The target was the TfoX N-terminal domain-containing protein from Robiginitalea.

Target sequence: MPYSKELEDRLNRMLESRHPEASKHLTVKYMFGGLAYLYKGKMSVGVVGHSLMARVPANAMEQALLRRGARPMDFTGRVMKEFVFVDPEGFRDDSEMEQWIEWGLEHARQKSAPPKRIAGK

Starting minibinder sequence: QYHPGILEILAMGPEARQVALKAARKRLAESGDVSLRARSEKVLVDVMLNDPEALPDALDEQEAKQ

Co-folded model of the target and the binder:
Amino acid sequence: MPYSKELEDRLNRMLESRHPEASKHLTVKYMFGGLAYLYKGKMSVGVVGHSLMARVPANAMEQALLRRGARPMDFTGRVMKEFVFVDPEGFRDDSEMEQWIEWGLEHARQKSAPPKRIAGK
Amino acid sequence: QYHPGILEILAMGPEARQVALKAARKRLAESGDVSLRARSEKVLVDVMLNDPEALPDALDEQEAKQ
């Protein structure tokens, strides 16, 4: 089984209820063994097995990796940028899952925007 | 036979990931599959084995081609 349907359903409900404008720009594709949520063509979050995969802005990586259930992709002792895997204990609460969604969408917006100043929050 | 996809391999621990990557490289080399998906998987497996720091950009590039 390549991904949890239950996790997909929960993720869809949160995106639709809390991020309705972003949802208008999301395309969901099964690719490379997981479910990818592409915001304007850029990966934001995904589902792999029972875990979330989240893209995270570079400036948020340190705090993201301190969260419960967060795992870096670690090759040869180096932490890979902009990817975090989150095991189920890291999104038991909706507020926890919401933070991962927010980071994923922020990352995708940065990647999909023309070169601009990032400080324009 | 079940073969894990690239994202499933990425989710593995370091030792299991390396074993799975080498198996995937062998399988993809032997398959004769020339589809866009298979070519993309070959690229991603090579990046993961030889230059893993390039993976975020490589994944974005291969996803855009799909």

All structures were computed, and every binding effect is a prediction drawn from them rather than a measurement.

R17L was predicted to bind about as well as the starting design, which remained the baseline. In binder helix 2, Arg17 had hydrogen-bonded to the backbone of target Asp74 and rested against Phe75. Leucine kept only the Phe75 contact, suggesting that the hydrogen bond contributed little.

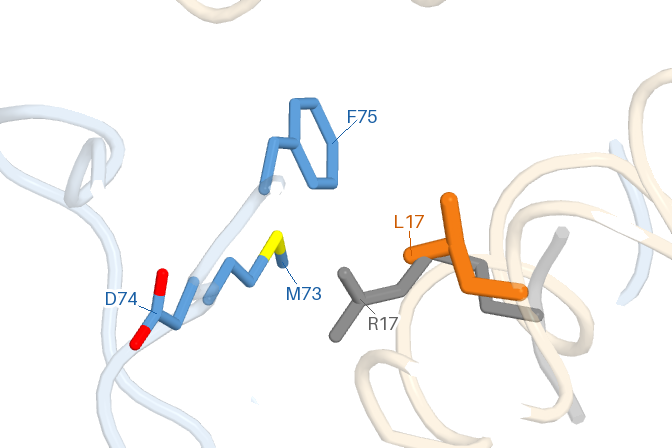
R17L near target Met73, Asp74 and Phe75, with the old side chain in gray, the new one in orange and target residues in blue. Dashes in these pictures mark polar contacts in a single prediction; the text follows the consensus of the predictions, so the two can differ.

A11V, when placed in the baseline, shifted predicted binding unfavorably. Ala11, in binder helix 1, had lain against target Phe85 and made a backbone hydrogen bond to Arg71. The variant could not be placed reliably, so crowding by the branched valine is only a possible explanation.

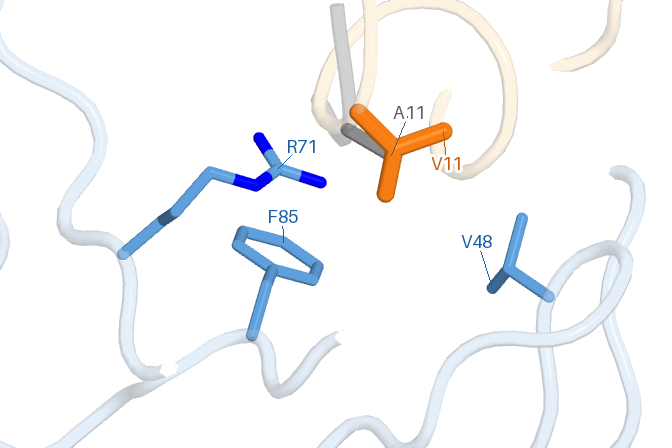
A11V with target Val48, Arg71 and Phe85.

For L7I+E41M, modelled binding worsened. Binder Leu7 had shared a backbone hydrogen bond with target Phe32 and nestled among Phe32, Gly34 and Met53, while Glu41 in binder helix 3 also touched Phe32. No dependable complex emerged, and the loss could not be assigned to either swap.

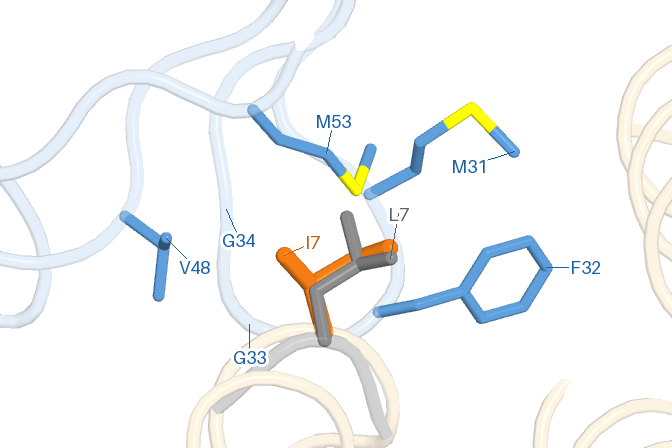
L7I with target Phe32, Gly34, Met53 and nearby residues.

E63F gave a large predicted improvement and became the baseline. In binder helix 4, Glu63 had sat against target Met31, Phe32 and Met43, a nonpolar setting for a carboxylate. Phenylalanine retained Phe32 and Met43, reached Ala36, Leu38 and Lys29, and made a backbone hydrogen bond to Lys29. Binder Leu59 also gained contact with target Met43. Filling this hydrophobic patch with an uncharged ring probably accounted for the gain.

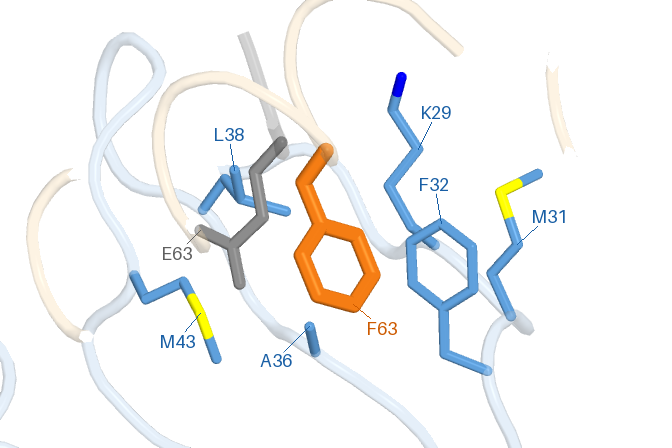
E63F among target Lys29, Met31, Phe32, Ala36, Leu38 and Met43.

The computed effect of E8L on binding, judged against the baseline, was a reduction. Binder Glu8 had touched target Pro2 and Gly33, whereas leucine met Val48 instead. A polar side chain may suit this spot beside the target's loops better than a hydrophobic one.

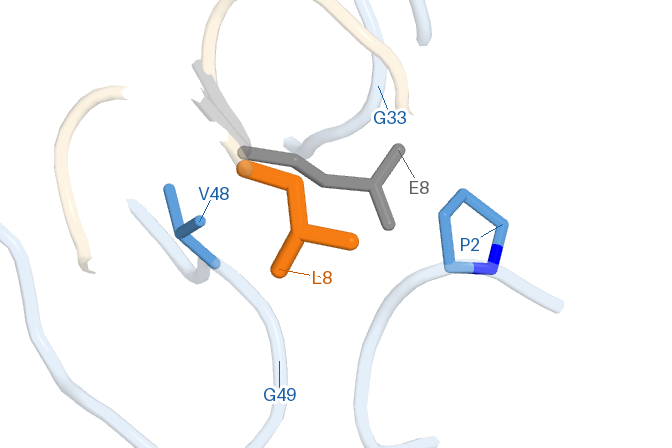
E8L with target Pro2, Gly33, Val48 and Gly49.

E8F+D60Q was predicted to bind far more loosely than the baseline. Binder Asp60 had formed a salt bridge with target Arg55, hydrogen-bonded to the Met43 backbone and leaned on Lys42. The variant had no trustworthy bound structure. Loss of that charge, added bulk at binder position 8, or both could have been responsible.

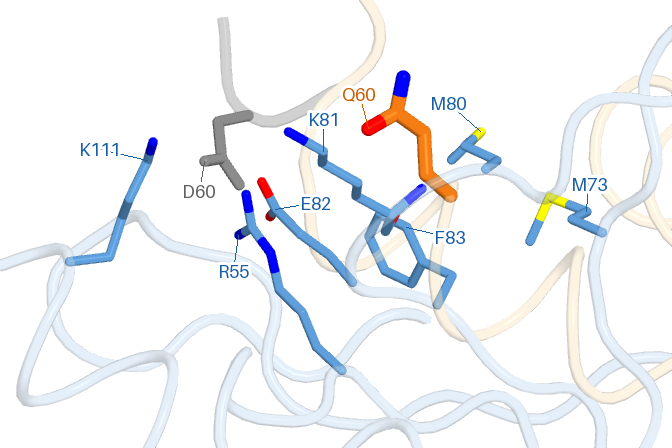
D60Q, overlaid on the earlier design's pose, with target residues including Arg55, Phe83 and Lys111.

D60Y, introduced alone, shifted predicted binding sharply downward. Again the binding mode was uncertain, but tyrosine cannot reproduce the charge pairing with target Arg55 and needs much more room. The result suggested that binder position 60 favors a small acidic residue.

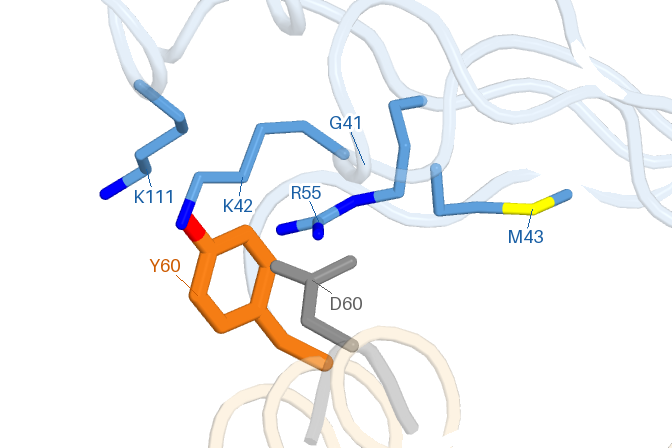
D60Y with target Gly41, Lys42, Met43, Arg55 and Lys111.

With S40M+F63L, modelled binding worsened. Binder Met40 added target Met31 to the Phe32 contact that serine had made. Binder Leu63 still reached target Lys29, Ala36 and Leu38 and touched Met31, but lost Phe32 and Met43. Leucine may have filled the patch less fully than the ring, although neither swap was examined alone.

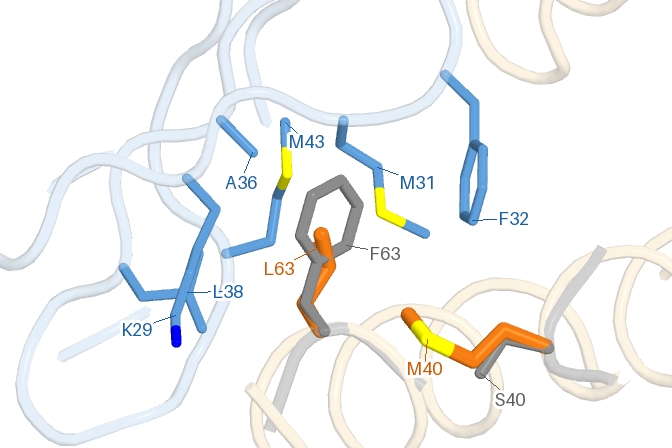
S40M+F63L with target Lys29, Met31, Phe32, Ala36, Leu38 and Met43.

R17F+Q66W left predicted binding essentially unchanged and was not retained. Binder Phe17 stayed against target Phe75 without arginine's hydrogen bond to Asp74. At the binder's C-terminus, Trp66 kept glutamine's contact with target Met31, lost Phe32 and gained a backbone hydrogen bond to Lys29. Together, the added rings brought no evident benefit.

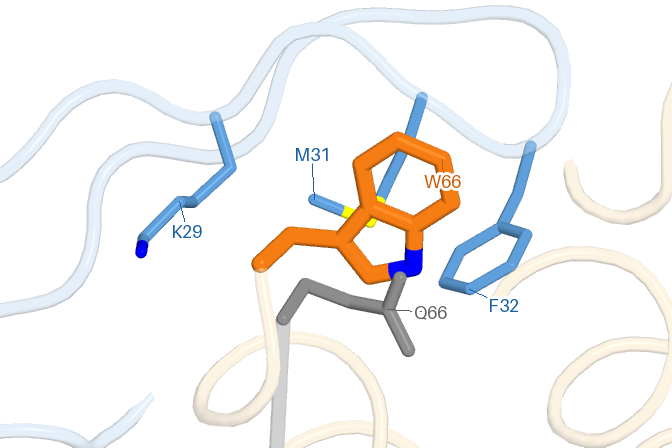
Q66W with target Lys29, Met31 and Phe32.

The computed effect of M48A on binding was an improvement, and the swap joined E63F in the baseline. At this position in binder helix 3, both methionine and alanine touched target Phe75, so the contacts did not explain the gain. The smaller, helix-favoring alanine may have eased local packing.

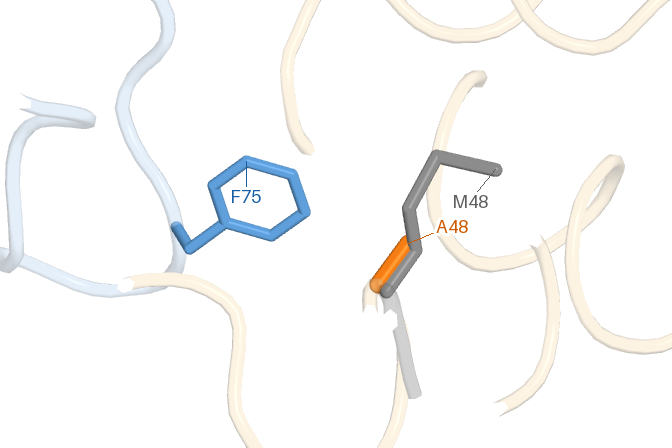
M48A beside target Phe75.

L7E was predicted to bind much more weakly than the baseline. Binder Glu7 preserved the main-chain hydrogen bond with target Phe32 and added bonds to the Phe32 and Gly34 backbones, but gave up leucine's packing against Phe32 and Met53. The extra hydrogen bonds apparently could not repay the cost of putting a charge in a hydrophobic site.

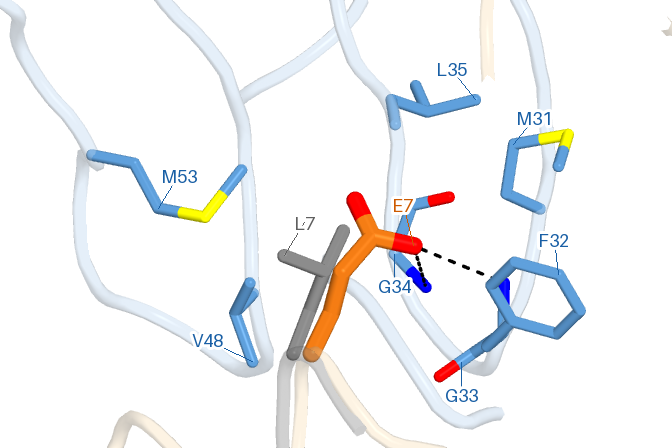
L7E with target residues Met31 through Leu35, Val48 and Met53.

L55I+P56G, when placed in the baseline, shifted predicted binding favorably, and both swaps were carried forward. Leu55 and Pro56, in binder helix 4, had both rested on target Met80. Isoleucine met target Phe83 instead, and glycine made a backbone hydrogen bond to target Arg55. Removing the proline ring may have let the helix settle differently, but the two contributions were not separated.

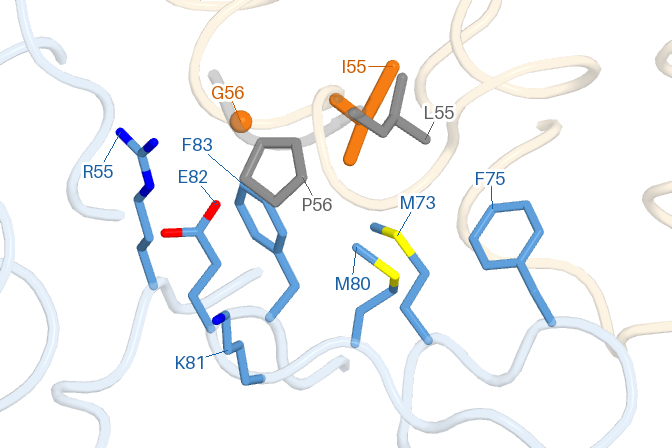
L55I+P56G with target Arg55, Met80, Phe83 and surrounding residues.

For E8D+L21P, modelled binding worsened greatly. Binder Asp8 kept target Gly33 but no longer reached Pro2 or Val48. Binder Pro21 lay against target Phe75, which leucine had only grazed. A proline within helix 2 could have destabilized the binder, though the shorter acid may also have mattered.

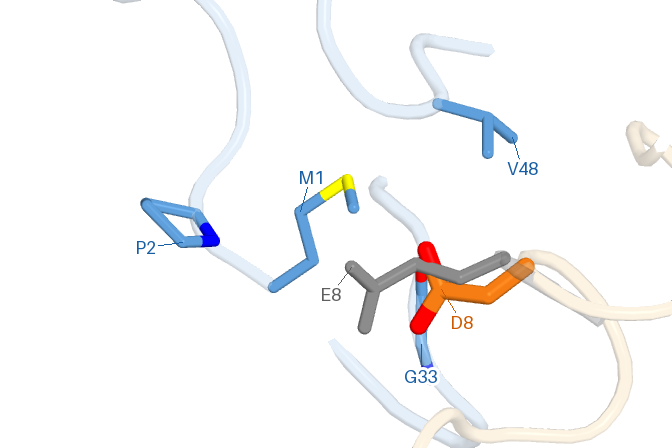
E8D with target Met1, Pro2, Gly33 and Val48.

E53K left predicted binding about level with the baseline and was set aside. Binder Glu53 had formed a salt bridge with target Arg78 and contacted Met80, whereas lysine merely brushed Met80. Tolerance of the charge reversal implied that this salt bridge mattered little, or that packing gained elsewhere offset its loss.

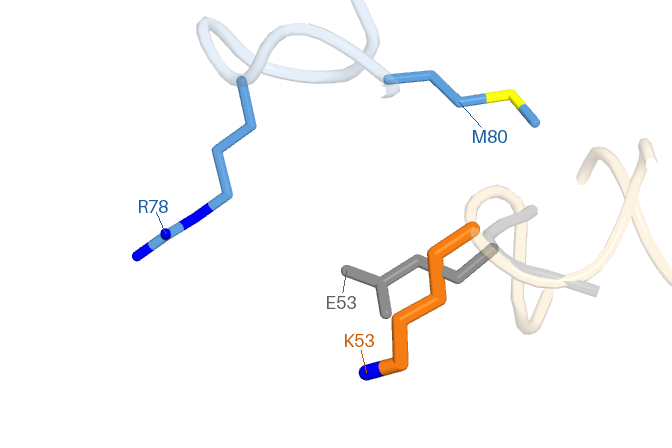
E53K with target Arg78 and Met80.

The computed effect of E8S+E53G on binding was neutral, and the baseline stood. Binder Ser8 exchanged glutamate's contacts with target Pro2, Gly33 and Val48 for a hydrogen bond to the Gly33 backbone. Binder Gly53 lost the salt bridge to target Arg78. Neither negative charge appeared essential.

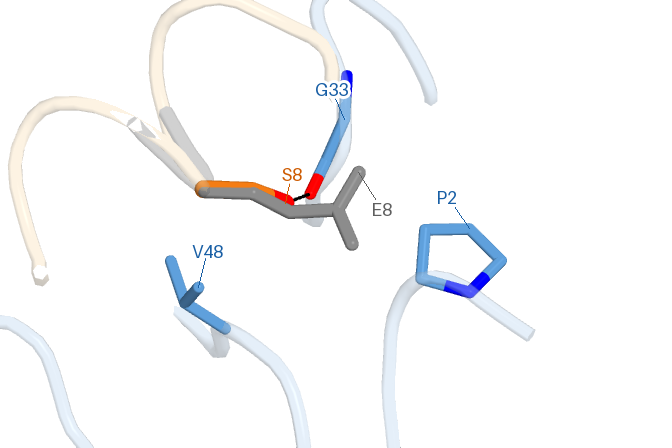
E8S with target Pro2, Gly33 and Val48.

L44F was predicted to be practically indistinguishable from the baseline in binding and was not adopted. Leucine and phenylalanine at this site in binder helix 3 both lay against target Phe32. That ring already had several binder partners, which may explain why a larger one added nothing clear.

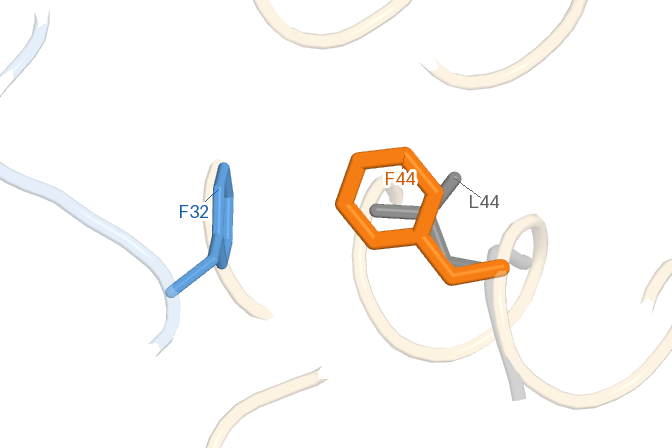
L44F beside target Phe32.

The best design overall carried M48A+L55I+P56G+E63F. Its interface was modelled with confidence, and its predicted binding was far better than that of the starting design.

Final sequence: QYHPGILEILAMGPEARQVALKAARKRLAESGDVSLRARSEKVLVDVALNDPEAIGDALDEQFAKQ

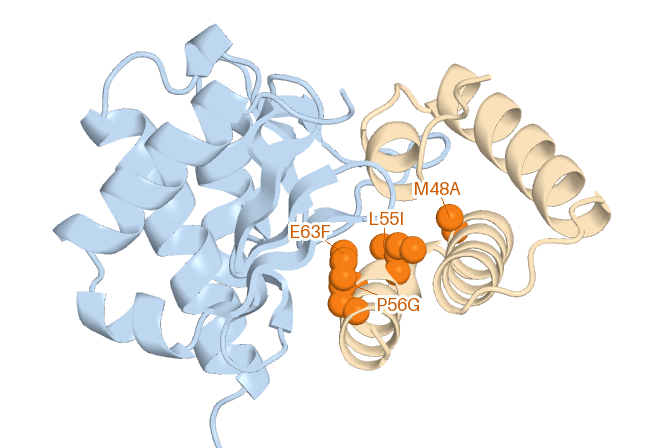
The whole final complex, with the target in pale blue, the binder in pale orange and side chains that differ from the start as orange spheres.

The predictions favored a binder that covered the hydrophobic surface around target Phe32 from two sides: Leu7 against Phe32, Gly34 and Met53, and an aromatic ring at position 63 against Phe32, Ala36, Leu38 and Met43. They also favored aspartate at binder position 60, paired with target Arg55. Small side chains suited binder positions 11 and 48, facing target Phe85 and Phe75 respectively, and binder Ile55 and Gly56 were favored as a pair. Binder position 8 appeared best kept polar, as glutamate or possibly serine, while positions 17, 44, 53 and 66 tolerated the swaps examined without gain. The choices to avoid in the binder were an acidic residue at position 7 or 63, valine at 11, leucine at 8, tyrosine at 60 and, less certainly, proline within helix 2.